# Nanobody edits against toxin YhaV

The target is toxin YhaV from Azospirillaceae.

Target sequence: MPNSPFDTRNGWRLFTHLTFKTVYDGLVADVDHLAAKNPTDYTSHPKAKLLARINTLILEEIPADPNHKDYRQSTKLGDQYKNWFRVKFLKNRFRLFFRFDSTSKIIIYCWVNDENSLRKEGAKSDPYMVFSKMLKSGNPPGKWDDLVRQVVGSD

Starting nanobody (both chains are numbered sequentially): QVQLQESGGGLVQAGGSLRLTCALSERISDIVSMGWFRQPPGKEREFVASLIWISSRTHYTDSVKGRFTISRDNAENTLYLQMNSLKTEDTAVYYCAAGIGGSARKEALADYWGQGTQVTVSS

A model of the two together, with the target as the first chain:
């Protein structure tokens, strides 16, 4: 039995890889701690804004047109990973990486950087450097078929 | 406005099972989590279980671990609580809750609430 998407938007079935879930769940926990301390003011905190922005991207903007030219990166992940897409957001400091397939109408969200890996060209902590290393290690898998097998299951 | 409607409560013998359902009146586009709380007779409302919508990560209060399972149906816009091996101390009004800005693990973080459904476990 294939896994169910967490949502369907504009005909796109939406999934997350464990590498995305780990960052997302950590961010939710951080926002929960902020809200517990300051229930009326936490929404102005950068982490609360980051969580809200990620939700809008994954539920609304990306499913509206995942093939948008602005989501295409060229060789920043290395020549073998040209087919990976990403969204730049929050003053160009963050990247959200994803893959999609138009035939199956599947989008898989795979990683987003946090404040420990903000965009800084040449830095070891740069999101493209971090994600490139993740892809080379195979987590998430770089190939679509392997990614679908891990996230969606047998189809 | 978003409405949460619980159903599936009732009277059940100890050791029995019930399945609670929470229907959302509309899709919540900025949802972070959903969960279940309960208010035992004469006590304050307490957390039972929650699910982070996007990741499906679940959390349970210790007294229900292994007996209760939170789940959802993406297509029907519903949340479930499967309650097995019920005990008399599980008697409570059960509330569905949704969190927009954070996890519905704490009452203060839940933005939407249902009206509640009574669960009564007899010996």
């Amino acid at each position: 039995m294939p896994n169910s998407p967490f949502d369907t938007r504009n005909g796109w079935r939406l999934f997350t890889h464990l590498t995305f879930k780990t960052v997302y769940d950590g961010l939710v926990a951080d926002v929960d701690h902020l809200a517990a301390k300051n229930p009326t003011d936490y929404t102005s905190h950068p982490k609360a804004k980051l969580l809200a922005r990620i939700n809008t991207l994954i539920l609304e903007e990306i499913p509206a047109d995942p093939n948008h030219k602005d989501y295409r990166q060229s060789t920043k992940l290395g020549d073998q990973y040209k087919n990976w897409f990403r969204v730049k957001f929050l003053k160009n400091r963050f990247r959200l990486f994803f893959r999609f397939d138009s035939t199956s109408k599947i989008i898989i969200y795979c990683w987003v950087n946090d404040e420990n890996s903000l965009r800084k060209e040449g830095a070891k902590s740069d999101p493209y450097m971090v994600f490139s290393k993740m892809l080379k290690s195979g987590n998430p898998p770089g190939k679509w078929d392997d990614l679908v097998r891990q996230v969606v299951g047998s189809d | 406005q978003v409405q949460l409607q619980e159903s599936g409560g009732g009277l059940v013998q100890a050791g029995g099972s019930l399945r609670l359902t929470c229907a959302l009146s509309e899709r919540i586009s900025d949802i972070v989590s959903m969960g279940w709380f309960r208010q035992p007779p004469g006590k304050e409302r307490e957390f039972v279980a929650s699910l982070i919508w996007i990741s499906s990560r679940t959390h349970y209060t210790d007294s229900v671990k292994g007996r209760f399972t939170i789940s959802r149906d993406n297509a029907e816009n519903t949340l479930y609580l499967q309650m097995n091996s019920l005990k008399t101390e599980d008697t409570a009004v059960y509330y569905c809750a949704a969190g927009i800005g954070g996890s519905a693990r704490k009452e203060a973080l839940a933005d939407y609430w249902g009206q509640g459904t009574q669960v009564t476990v007899s010996s």

Every structure and binding outcome here is a computed prediction, untested by experiment.

## Mutant 1: I31V + S103P

In a word, the prediction for I31V + S103P is worse, and by a large margin. In the nanobody's CDR1, Ile31 makes a backbone hydrogen bond to target Asn55, whereas Val31 has no steady contact. In CDR3, Pro103 rests against target Val28 and Asp32 but gives up serine's backbone hydrogen bond to Asp32.

Proline has no amide hydrogen and restricts the loop, so it may suit this acidic spot poorly, though either edit could be responsible. A new salt bridge from binder Arg105 to target Asp32 does not make up the difference, and the starting design remains the running best.

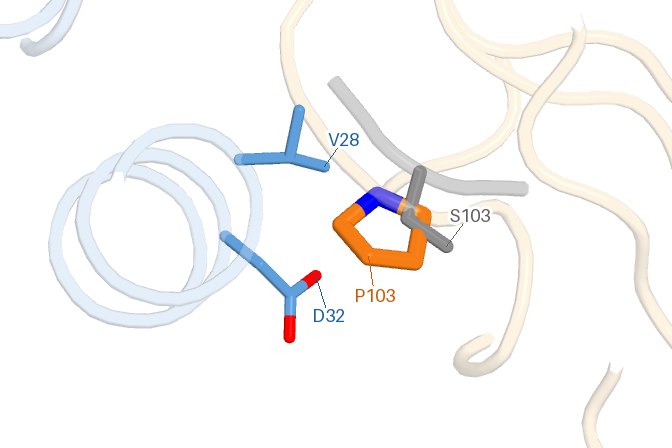
S103P beside target Val28 and Asp32, with the old side chain in gray, the new one in orange and target residues in blue. These views use one predicted model apiece and draw its polar contacts as dashes; the description keeps to bonds found in a majority of the models.

## Mutant 2: I28T + K106Y

Compared with the running best, I28T + K106Y is predicted to enhance affinity. Lys106 in CDR3 has no stable partner, while Tyr106 lies against target Asp32. In CDR1, Ile28 only grazes target Arg9, and Thr28 makes no lasting contact.

Neighboring Ser29 gains a backbone hydrogen bond to target Asn55 and packing against Leu59 and Glu60, while framework Arg72 loses its hydrogen bond to the backbone of target Phe6. The gain could come from the ring's broad surface, a resettled CDR1, or both. Both edits are carried forward.

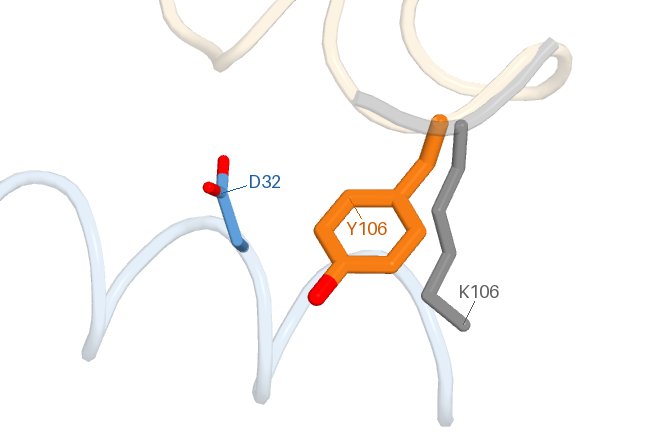
K106Y with target Asp32.

## Mutant 3: I31L + I54L

For I31L + I54L, the model expects binding to fall. Binder residue 31 just brushes target Asn55 as either isoleucine or leucine. In CDR2, Ile54 sits against target Phe6, Tyr24 and Ile58; Leu54 keeps the first two and exchanges Ile58 for Thr16 and Phe20. Binder Ile52 also picks up target Asp25.

The chemistry stays hydrophobic, and these contacts do not explain the decline. Neither edit is kept.

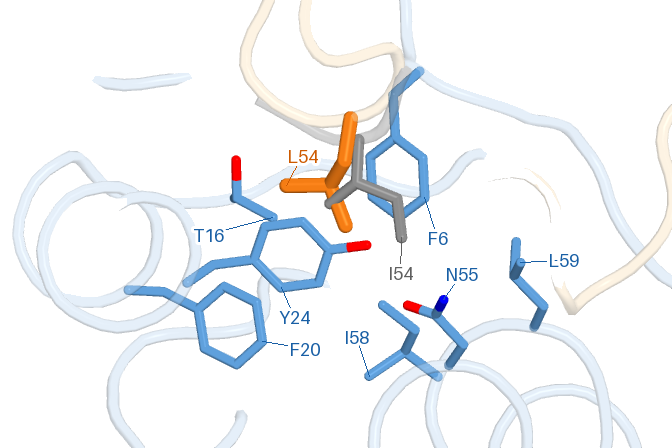
I54L among target Phe6, Thr16, Phe20, Tyr24, Asn55, Ile58 and Leu59.

## Mutant 4: I100Y + Y106D

Next is I100Y + Y106D, a predicted regression from the running best. Both edits are in CDR3. Ile100 has only a glancing contact with target Tyr42, and Tyr100 finds no steady partner. Asp106 loses the tyrosine's packing against target Asp32.

Replacing a ring with a carboxylate near an acidic residue is a plausible cause, although Tyr100 may contribute. The running best stands.

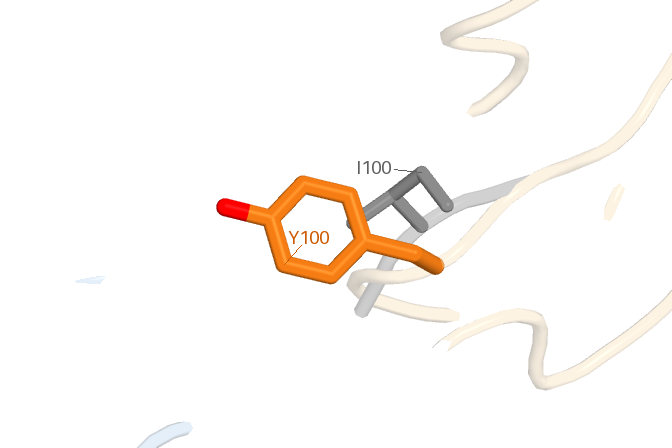
I100Y, with no target residue near enough to be drawn.

## Mutant 5: I52M

Consider I52M, which is predicted to worsen binding sharply. This CDR2 residue lies against Tyr24 and Val28 on a target helix, whether it is isoleucine or methionine. The changes appear in CDR1: Ser29 loses its backbone hydrogen bond to target Asn55 and its contact with Leu59, and binder Val32 moves from target Val28 to Asn55.

I suspect that compact, branched isoleucine supports the neighboring loop better than long, flexible methionine, but the contacts alone hardly account for so large a drop. Ile52 stays.

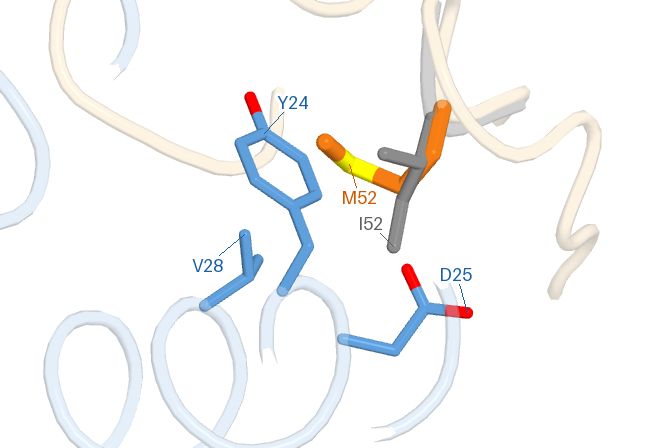
I52M next to target Tyr24, Asp25 and Val28.

## Mutant 6: G101L

G101L comes out of the calculation as affinity-enhancing. Gly101 in CDR3 only skims target Val31, Tyr42 and Leu51. Leucine reaches Val31, Ala48, Leu51 and Ala52, a nonpolar patch on the target's helices. Covering that patch probably drives the gain, and here the credit belongs to a single edit.

Other contacts shift too. Binder Ser29 gives up its hydrogen bonds to target Asn55 and Glu60 and its packing on Leu59, and forms a backbone hydrogen bond to Arg9. Binder Val32 gains target Asn55, and binder Ile54 adds a backbone hydrogen bond to target Thr16. Leu101 joins the running best.

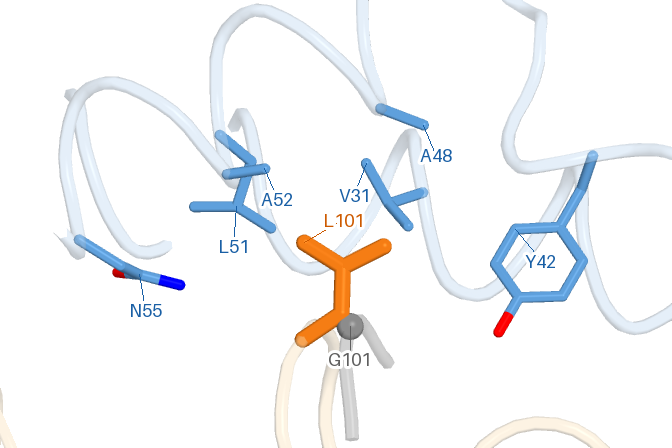
G101L among target Val31, Tyr42, Ala48, Leu51, Ala52 and Asn55.

## Mutant 7: S103D + Y106L

If I had to sum up the prediction for S103D + Y106L, it would be much worse. Ser103 hydrogen-bonds to target Asp32 through both backbone and side chain. Asp103 loses those bonds and brings a negative charge up to another. Leu106 still touches target Asp32 but lacks the contact Tyr106 makes with Ala36.

Repulsion is the likeliest explanation, though the smaller side chain at 106 could add to it. Both edits are dropped.

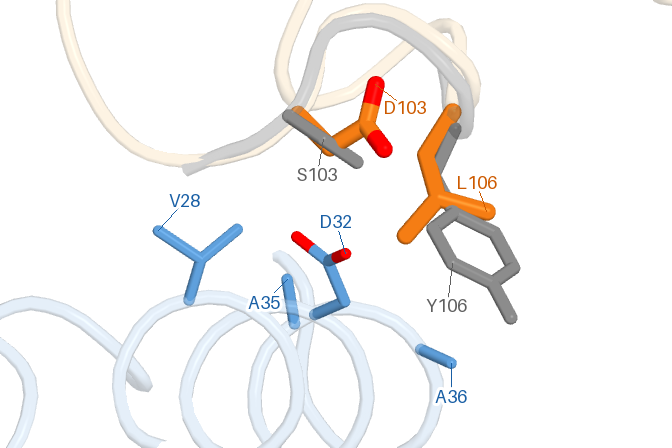
S103D and Y106L with target Val28, Asp32, Ala35 and Ala36.

## Mutant 8: T28I + I52T

T28I + I52T is predicted to reduce affinity greatly relative to the running best. Binder residue 28 is at the fringe of target Arg9 either way. Thr52 keeps target Tyr24 but loses Val28. Binder Val32 also lets go of target Asn55, Ile54 loses its backbone hydrogen bond to target Thr16, and Leu101 trades target Val31 for Thr43.

Threonine is branched like isoleucine but smaller and polar. Alongside the methionine result, this suggests that position 52 needs both the right shape and enough nonpolar bulk, although the reversion at 28 is not separately tested. Neither edit is retained.

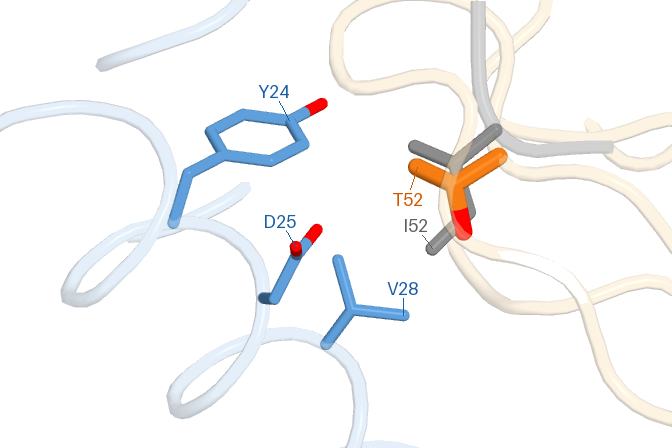
I52T next to target Tyr24, Asp25 and Val28.

## Mutant 9: V32N + S55A

With V32N + S55A, the model expects binding to fall steeply. Binder Val32 packs against target Asn55, whereas Asn32 only grazes that residue, Tyr24 and Leu51. In CDR2, Ser55 rests on target Lys21 and hydrogen-bonds to Asp25; alanine has no hydroxyl and makes only faint contact.

Binder Ile52 loses target Tyr24, and the backbone hydrogen bonds to target Arg9 and Thr16 disappear, despite new contacts with Leu59 and Glu60. Either an amide in fairly nonpolar surroundings or the missing hydroxyl could be to blame. The running best is unchanged.

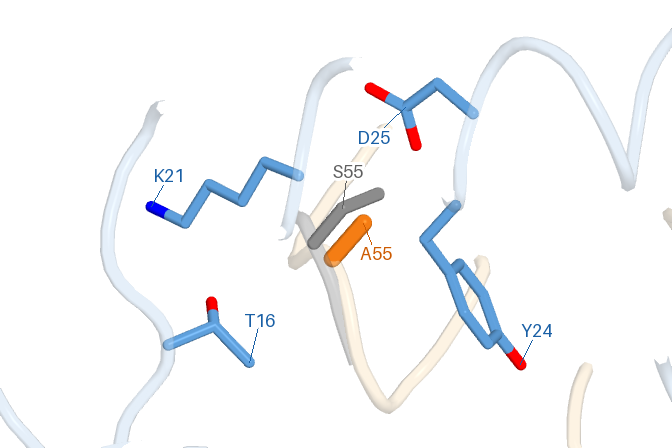
S55A with target Thr16, Lys21, Tyr24 and Asp25.

## Mutant 10: L109V

For L109V, the prediction is essentially no change from the running best. Leu109 in CDR3 spans target Asp32, Ala35 and Tyr42. The shorter valine keeps only Tyr42, while binder Ala108 takes over the contact with Ala35.

That compensation may be why the lost reach costs so little. The edit is not taken up.

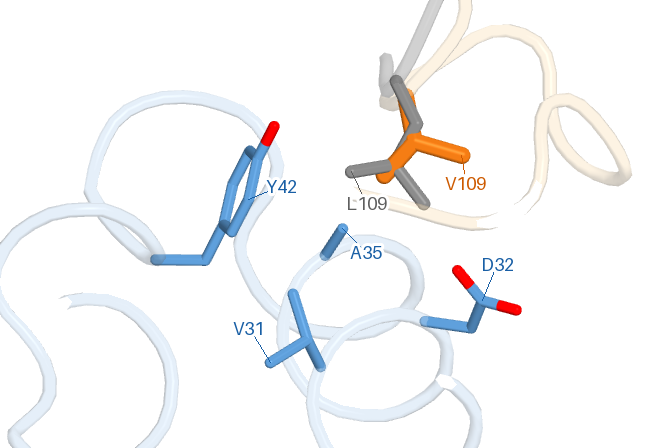
L109V near target Val31, Asp32, Ala35 and Tyr42.

## Mutant 11: W53L + L109Q

Now take W53L + L109Q, which is expected to improve binding. CDR2 residue 53 scarcely meets target Phe6 as either tryptophan or leucine. Gln109 gives up leucine's contact with target Tyr42, keeps Asp32 and Ala35, and adds a hydrogen bond to Asp32.

Glutamine offers some packing surface and a neutral donor for the carboxylate. That makes it the more obvious source of the gain, though removing the tryptophan could also matter. Both edits go forward.

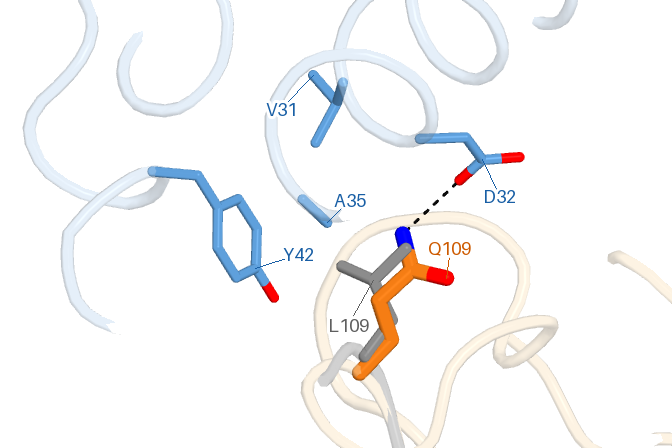
L109Q near target Val31, Asp32, Ala35 and Tyr42.

## Mutant 12: L53F

L53F is predicted to be affinity-preserving. Phenylalanine, like leucine, makes only marginal contact with target Phe6, and neighboring Ile52 loses its packing against target Tyr24 at no evident cost.

Position 53 seems too peripheral for a larger side chain to help. Leu53 stays.

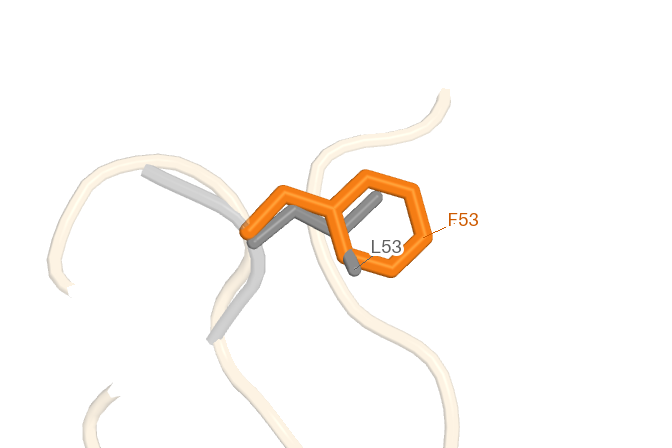
L53F, with no target residue near enough to be drawn.

## Mutant 13: L101G + Q109L

My short verdict on L101G + Q109L is that predicted binding is far weaker. Both edits restore starting residues. Gly101 leaves the patch of target Val31, Ala48, Leu51 and Ala52 largely uncovered, and Leu109 keeps Ala35 but loses the hydrogen bond and packing at Asp32.

Binder Ser29 shifts from target Arg9 toward Leu59 and Glu60, while binder Val32 and Ala108 lose target Asn55 and Pro39, respectively. The result fits the earlier gain from Leu101 alone, but does not show how much each reversion costs. Leu101 and Gln109 remain.

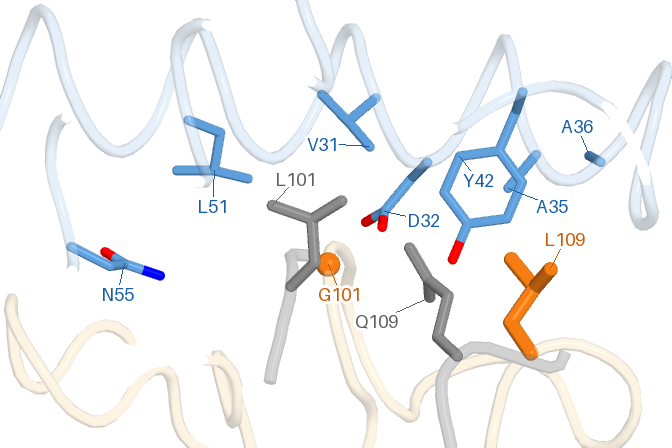
L101G and Q109L with target Val31, Asp32, Ala35, Ala36, Tyr42, Leu51 and Asn55.

## Mutant 14: S103N

Against the running best, S103N is predicted to leave affinity about where it is. Asn103 lacks serine's backbone hydrogen bond to target Asp32, but still hydrogen-bonds to that residue and also packs against it. Binder Leu101 loses target Val31 and gains a backbone hydrogen bond to Asn55.

Asparagine is close to aspartate in size, so its tolerance suggests that the trouble with Asp103 is charge. A neutral donor appears sufficient here, and Ser103 is retained.

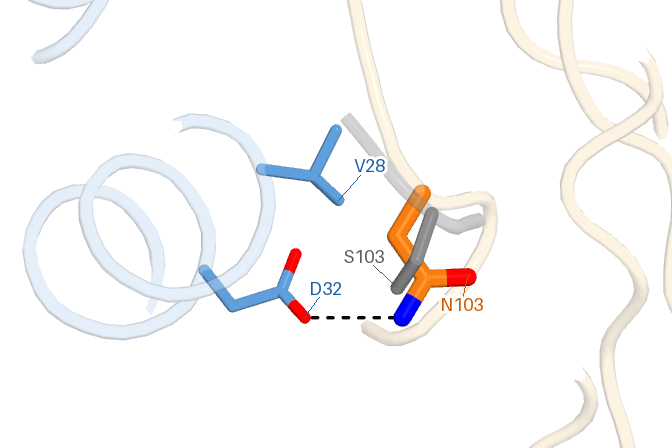
S103N beside target Val28 and Asp32.

## Mutant 15: L53I + I54A

For L53I + I54A, the model expects binding to hold. Ala54 loses target Ile58 but keeps Phe6, Tyr24 and the backbone hydrogen bond to Thr16. Ile53 now packs against target Phe6, which leucine only brushes. Framework Asn74 also meets Phe6, while losing its hydrogen bond to the backbone of target Pro5.

The extra packing may offset the smaller side chain, or position 54 may simply need little bulk. Losing Ile58 is therefore unlikely to explain mutant 3 by itself. Neither edit is adopted.

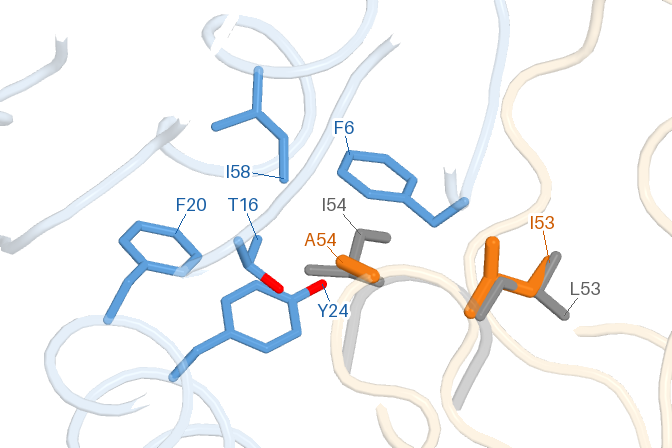
L53I and I54A with target Phe6, Thr16, Phe20, Tyr24 and Ile58.

## The best design and what YhaV wants

The overall best is mutant 11, carrying I28T + W53L + G101L + K106Y + L109Q. It is predicted to bind far better than the start, with a confidently modelled interface.

Final nanobody: QVQLQESGGGLVQAGGSLRLTCALSERTSDIVSMGWFRQPPGKEREFVASLILISSRTHYTDSVKGRFTISRDNAENTLYLQMNSLKTEDTAVYYCAAGILGSARYEAQADYWGQGTQVTVSS

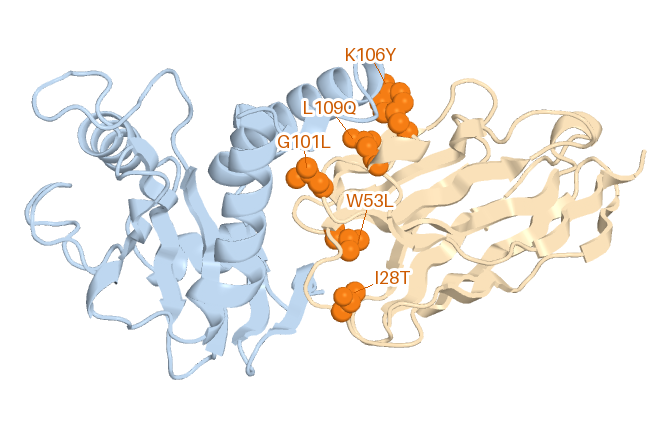
The final complex, with the target in pale blue, the binder in pale orange and side chains that differ from the start as orange spheres.

The predictions favor two well-fitted aliphatic side chains on the binder: leucine at 101, covering target Val31, Ala48, Leu51 and Ala52, and isoleucine at 52, against target Tyr24 and Val28. Around target Asp32 they favor neutral hydrogen-bond donors, serine or asparagine at 103 and probably glutamine at 109, with tyrosine at 106 lying alongside.

Binder Val32 against target Asn55 and the Ser55 hydroxyl at target Asp25 look worth keeping, though they are only tested together. Binder Ser29, Arg57, Arg72 and Asn74 supply further contacts but are never edited. Positions 53 and 54, near target Phe6, allow some variation among nonpolar residues.

The clearest things to avoid, by these predictions, are methionine at 52 and a return to glycine at 101. Threonine at 52, proline at 103 and aspartate at 103 or 106 also look unfavorable, although each appears only in combination with another edit.